Side-chain changes in a nanobody designed against an Auritidibacter cold-shock protein

The target was a cold-shock protein from Auritidibacter, possibly one domain of it: MPTGKVKFYDAEKGFGFIRTDDGQDIHLPSSALPAEVNKVRAGTRVEFGLAESRRGPQALSVQFLEKTPSVVKNTRPHAHDMASVVDDLIRLLDHASTELRKGKYPSSHQAQRIAQVMRRVADDFDA

The starting binder was a nanobody, numbered sequentially rather than by an antibody scheme: QVQLQESGGGLVQAGGSLRLSCAASGNTVVLLFMGWYRQAPGKEREFVASISLKGNTEYADSVKGRFTISRDNAKNTVYLQMNSLKPEDTAVYYCAVNVRPRMLSRGGADYWGQGTQVTVSS

Predicted complex (target, then binder):
């Protein structure tokens, strides 16, 4: 399967281009991206299939060749909103650390809450 | 999905107090912000108060010092204690929740309740 780097991707217009390792530019339609992906940074390494279109070859079934920190499902939250959530996470983790030092684990409900906040923050930082 | 049910609305004389409750049910997603909006007849819905998961609060200027928001995370319930009520506090009060990192004071919510009427008579 061909490989290359994303030259650009315009999420508002729903298309971009991939520069292949051979130096060709291939059309990257939004339909070629995984369903959960709505942003791709220039320079991201990809493996892809080729499909014929009326405008020539285009990318199909794009796969990212590394864990990409620039994959985004939604617009990144404003910094003030993130700060509020991060402050809450810091307090949750500080309390958990104090109790763990005493040999006391969070309850399953508390642990699930912490984990959900951590996942949410991680996803938004990767945006 | 998250379902919100308000309670505690009613008719009260000016200077009186009322406590609203909103219980969240449905899936197990963490409720990052819980709070209240209100809408008086002929006006746009406006922010009243919000509280974050660990208790950071925000209030509209019009209610500061009179209203107190709190939450019980074990019950997924938010409360609004309304003291020194004025006729201009008359509105339908809506429970609001964000499960995404967005403070309720910035407008909008991921989930809304059906609303509970608060009427403050002179």
């Amino acid at each position: 399967m061909p490989t290359g780097k994303v030259k650009f991707y315009d999420a508002e217009k729903g298309f971009g281009f991939i520069r292949t390792d051979d130096g060709q530019d291939i059309h990257l339609p939004s339909s070629a991206l995984p369903a959960e992906v709505n942003k791709v940074r220039a320079g991201t390494r990809v493996e892809f299939g080729l499909a014929e279109s009326r405008r020539g070859p285009q990318a199909l079934s794009v796969q990212f060749l590394e864990k990409t920190p620039s994959v985004v499902k939604n617009t990144r939250p404003h910094a003030h909103d993130m700060a509020s959530v991060v402050d809450d996470l810091i307090r949750l983790l500080d309390h958990a650390s104090t109790e763990l030092r005493k040999g006391k684990y969070p309850s399953s409900h508390q642990a699930q809450r912490i984990a959900q906040v951590m996942r949410r923050v991680a996803d938004d930082f990767d945006a | 999905q998250v379902q919100l049910q308000e309670s505690g609305g009613g008719l009260v004389q000016a200077g009186g107090s009322l406590r609203l409750s909103c219980a969240a049910s449905g899936n197990t997603v963490v409720l990052l912000f819980m709070g209240w909006y209100r809408q008086a007849p002929g006006k746009e819905r406006e922010f009243v108060a919000s509280i974050s998961l660990k208790g950071n609060t925000e209030y509209a200027d019009s209610v500061k010092g009179r209203f107190t928001i709190s939450r019980d995370n074990a019950k997924n319930t938010v409360y609004l204690q309304m003291n020194s009520l004025k006729p201009e506090d008359t509105a339908v009060y809506y429970c609001a929740v964000n499960v995404r990192p967005r403070m309720l004071s910035r407008g909008g919510a991921d989930y809304w309740g059906q609303g509970t009427q608060v009427t403050v008579s002179s």

All structures and binding outcomes described here were predicted by computation, and none came from an experiment.

The first step, N56→R, replaced a CDR2 asparagine that hydrogen-bonded to target R91. The variant scored above the starting design and became the parent, the design on which further mutations were made. The arginine formed salt bridges with target D87 and D88 and hydrogen bonds with target S84, including its backbone, while binder R102 settled against target D81. Reaching the acidic residues of this helix probably outweighed the repulsion from target R91 nearby.

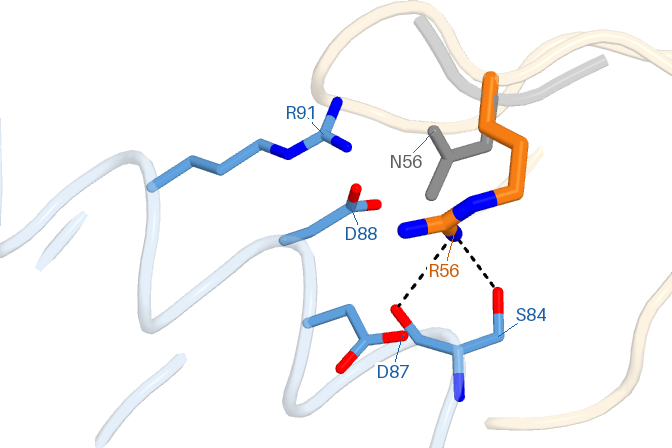
N56→R with target S84, D87, D88 and R91, showing the old side chain in gray, the new one in orange and the target's residues in blue. These views use one predicted model apiece and draw its polar contacts as dashes; the text goes by what most predictions agree on, which may be fewer bonds.

In CDR1, F33→I exchanged a phenylalanine that rested on target S84 and V85. The modelled interaction became much weaker, and the parent was retained. No reliable binding arrangement emerged, so the reason was uncertain, but a smaller, branched side chain may have been unable to cover the helix as the flat ring had.

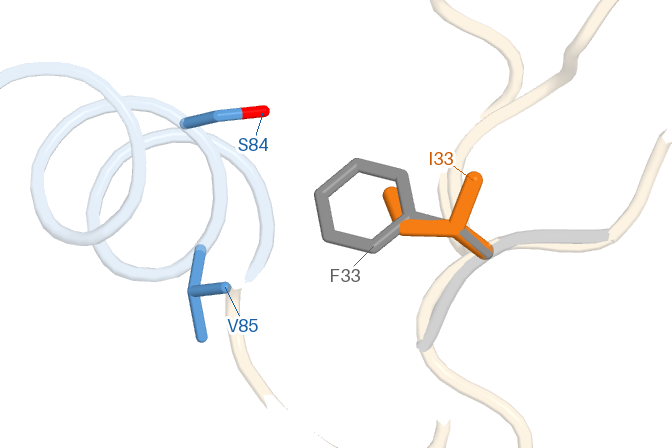
F33→I with target S84 and V85, the variant laid onto the parent's pose.

The mutation P101→T altered a CDR3 proline that lay against target P77, M82, V85 and R120. It was predicted to be advantageous and was carried forward. Threonine kept the first three contacts, traded target R120 for D81 and added a hydrogen bond to target D124. It seemed compact enough for the proline's site while offering a hydroxyl to the neighbouring carboxylate.

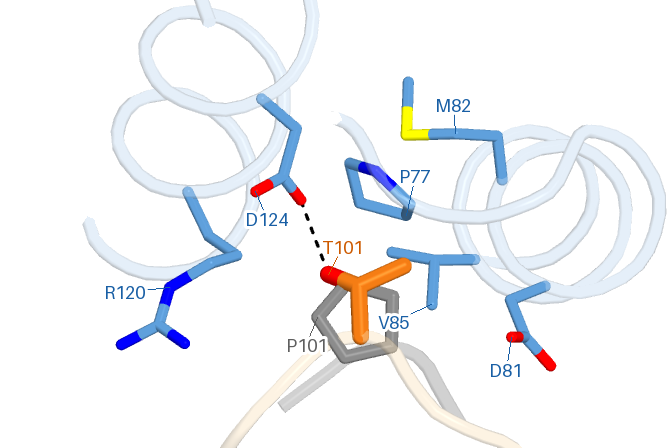
P101→T among target P77, D81, M82, V85, R120 and D124.

Next came R56→H. In this parent the arginine lay near target R91, bonded to the backbone of target S84 and paired with target D88. The variant scored below the parent and was dropped. Histidine only grazed those three residues, presumably because a shorter, mostly neutral side chain could supply neither the reach nor the charge for the salt bridge.

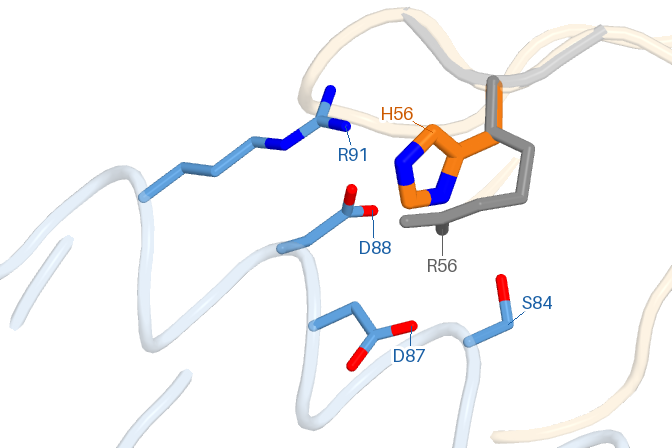
R56→H with target S84, D87, D88 and R91, the parent laid onto the variant's pose.

The CDR3 mutation R100→K changed an arginine that merely brushed target R120. The modelled interaction stayed about the same, and the parent was kept. Lysine made no lasting contact, and the backbone hydrogen bond from binder V99 to target R120 disappeared, suggesting that neither this bond nor the arginine's own contact had contributed much.

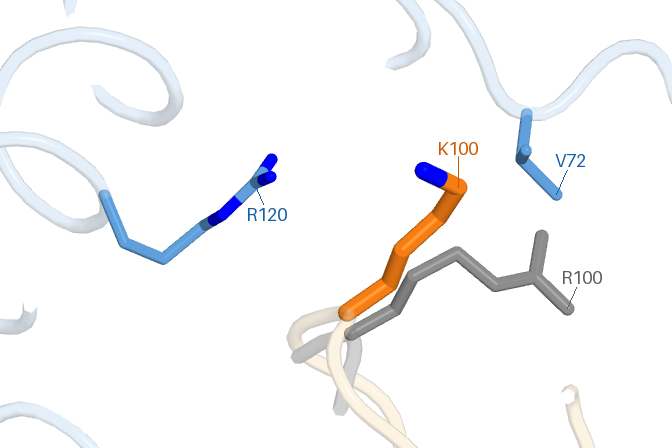
R100→K with target V72 and R120.

Back in CDR2, L53→V shortened a leucine that leaned on target R113 and bonded through its backbone to target D88. The mutation was predicted to be severely damaging and was discarded. Valine preserved both contacts, but binder F33 lost its packing against target S84, and binder R56 lost its links to the S84 backbone and to D88. The leucine may therefore have helped seat the nanobody so that its neighbours could engage.

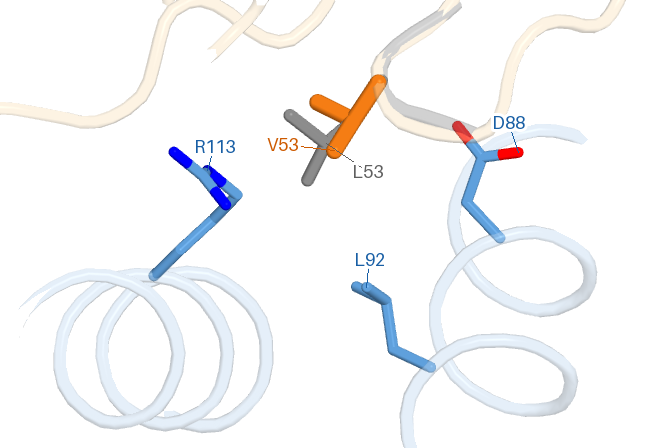
L53→V with target D88, L92 and R113, the parent superimposed on the variant's pose.

The adjacent mutation S52→T added a methyl group to a serine that hydrogen-bonded to target D88. The modelled interaction weakened, so serine stayed. Although threonine made the same bond, binder M103 no longer rested on target S84. The added bulk may have disturbed a close fit against the helix.

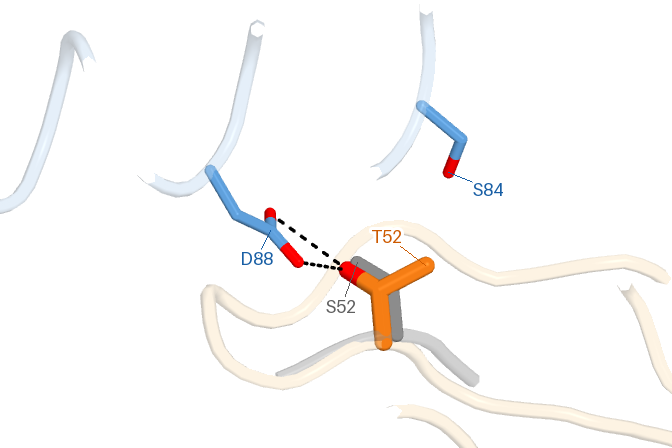
S52→T beside target S84 and D88.

With T101→Q, a longer polar residue replaced the threonine that sat among target P77, D81, M82 and V85 and bonded to D124. This variant scored far below the parent and was set aside. It could not be placed on the target with confidence. Since both proline and threonine had fitted, glutamine was plausibly too long for the site.

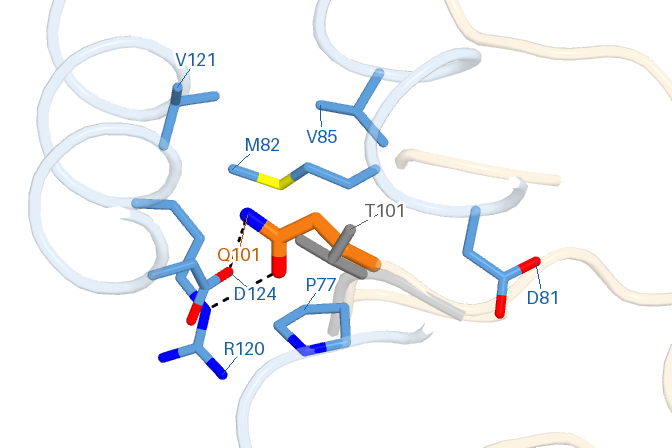
T101→Q among target P77, D81, M82, V85, R120, V121 and D124.

The following step, S52→I, returned to the serine bonded to target D88. The prediction was of severe damage, and the parent stood. No dependable model of the complex was obtained. Isoleucine is branched like threonine but larger and without a hydroxyl, so it probably combined crowding with the loss of a partner for the carboxylate.

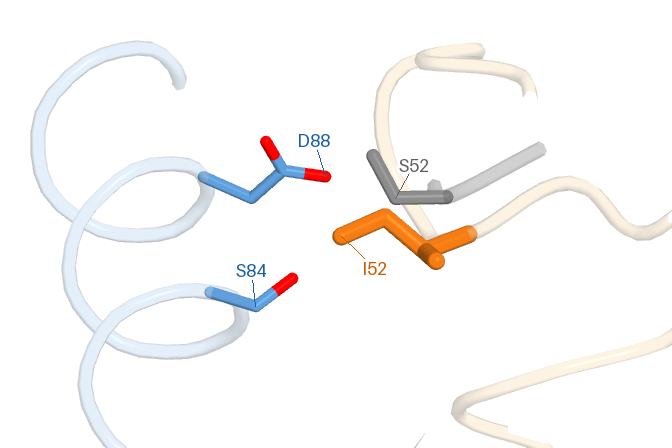
S52→I beside target S84 and D88.

The mutation L53→I substituted an isomer for the leucine that contacted target R113 and, through its backbone, D88. It scored below the parent and was not kept. Isoleucine lay against both residues, but the backbone bond to D88 was gone, as was that from binder V30 to target Q116. Together with valine, this suggested that branching next to the backbone suited the position poorly.

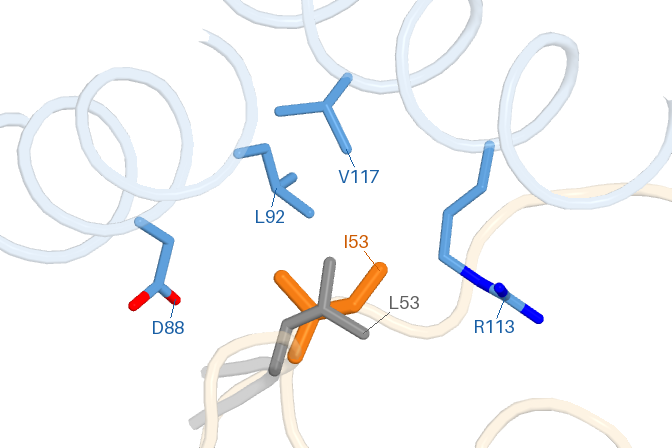
L53→I with target D88, L92, R113 and V117.

In CDR3, R106→Q replaced an arginine that lay along target H78 and D81, hydrogen-bonding to the former and forming a salt bridge with the latter. The modelled interaction grew weaker, and arginine was retained. Glutamine made only glancing contact with D81, most likely because it lacked the length and positive charge to engage this end of the helix.

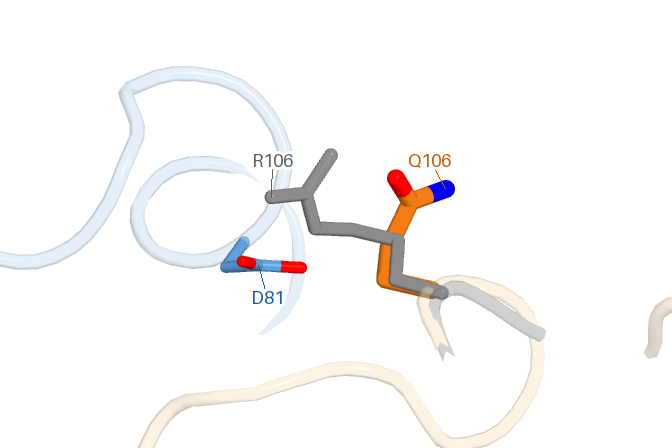
R106→Q with target D81, the parent laid onto the variant's pose.

Another step, R56→Y, put an aromatic ring in place of the arginine that linked the target's S84 backbone and D88. The variant fell far below the parent and was abandoned. Its position on the target was unresolved, but the results with asparagine, histidine and tyrosine all pointed to a preference for a long, positively charged side chain here.

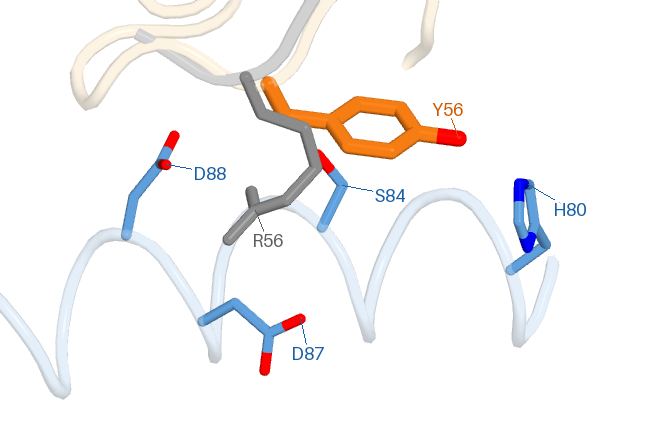
R56→Y with target H80, S84, D87 and D88.

The CDR2 mutation K54→M exchanged a lysine that lay across target D88, R91 and L92. The modelled interaction became stronger, and the variant became the parent. Methionine kept these contacts and made a backbone hydrogen bond to D88, which had been present in the starting design but absent from the preceding parent. The nanobody shifted on the target, and its V99 lost the backbone bond to target R120. An uncharged chain of similar length probably suited L92 better and avoided repulsion from R91.

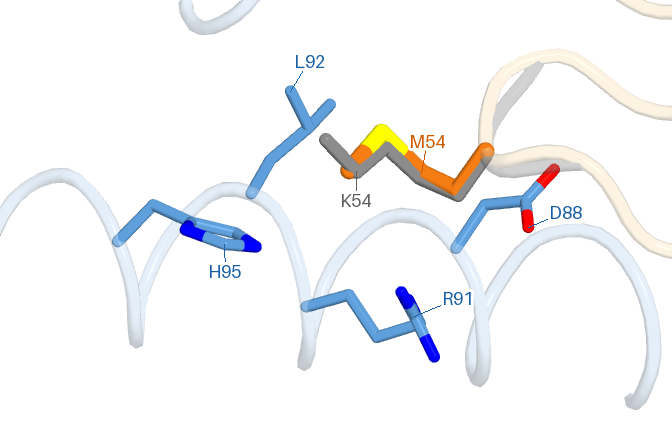
K54→M with target D88, R91, L92 and H95, the earlier binder laid onto the variant's pose.

In CDR1, L32→Y enlarged a leucine that touched target V85. This was predicted to be highly damaging, and leucine remained. The variant had no trustworthy bound structure to explain the result, though a large ring with a polar tip may have been hard to accommodate against the valine.

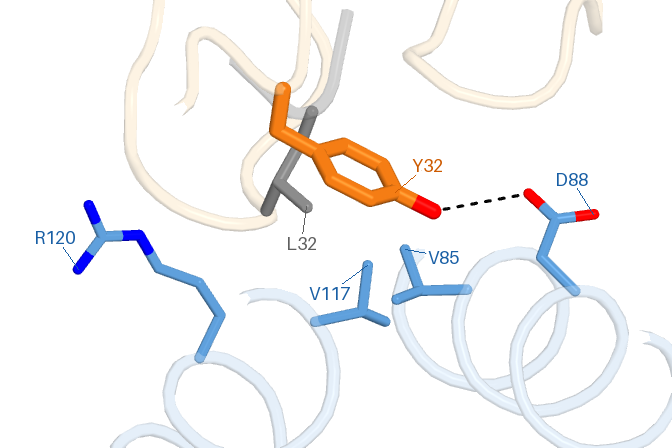
L32→Y with target V85, D88, V117 and R120.

The mutation Y111→F removed the hydroxyl from a CDR3 tyrosine that scarcely reached target E36. It was predicted to be tolerated, scoring about level with the parent, which was kept. Phenylalanine had no persistent contact with the target, consistent with a peripheral position where the hydroxyl mattered little.

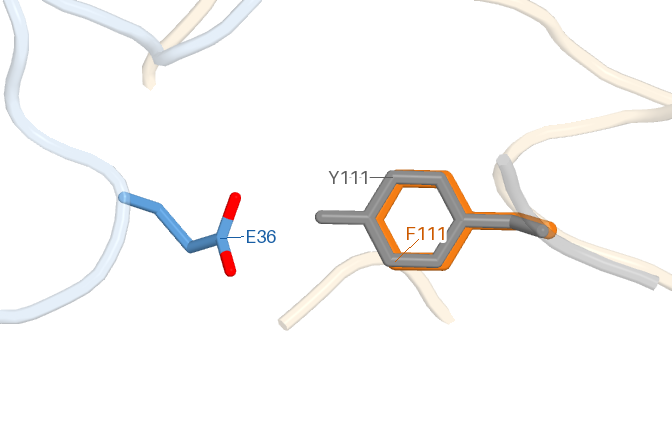
Y111→F with target E36.

Also in CDR3, R102→G removed a side chain that rested against target D81. The variant scored below the parent and was not adopted. Glycine hardly met D81, and the nanobody shifted, although its R56 gained a salt bridge with target D87. Lost packing, perhaps with a more flexible loop, appeared to cost more than that bridge returned.

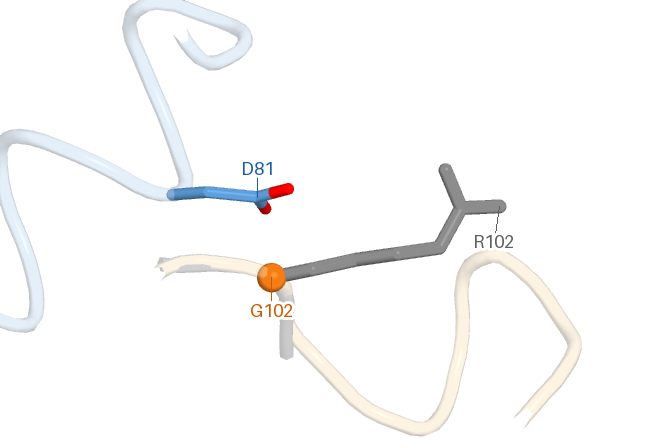
R102→G with target D81.

The best design overall carried N56→R, P101→T and K54→M, scored far above the starting nanobody and had a confidently predicted interface. Its sequence was: QVQLQESGGGLVQAGGSLRLSCAASGNTVVLLFMGWYRQAPGKEREFVASISLMGRTEYADSVKGRFTISRDNAKNTVYLQMNSLKPEDTAVYYCAVNVRTRMLSRGGADYWGQGTQVTVSS

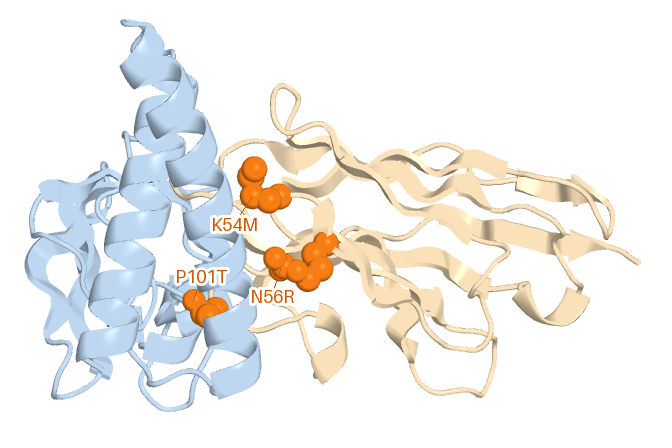
The whole final complex, with the target in pale blue, the binder in pale orange and the side chains that differ from the start as orange spheres.

Taken together, the predictions favored a binder that followed the target helix from H80 to L92, pairing with its acidic residues and covering its nonpolar ones. In CDR2 this meant a small hydroxyl-bearing serine at 52 and a long, positive arginine at 56 for target D88, a leucine at 53 against target R113, and an uncharged methionine at 54 beside target R91 and L92. In CDR3 it meant a compact threonine at 101 that could bond to target D124, with arginines at 102 and 106 around target D81. In CDR1, leucine at 32 and phenylalanine at 33 covered target V85. Binder T28, V30 and M103 also made contacts but were never varied, while conservative changes at 100 and 111 made little difference.

The predictions disfavored extra bulk at binder positions 32 and 52, a long side chain at 101, branching next to the backbone at 33 and 53, and loss of arginine at 56, 102 or 106. Positive charge was favored where it met the target's aspartates, and a nonpolar chain where it lay across the target's R91 and L92.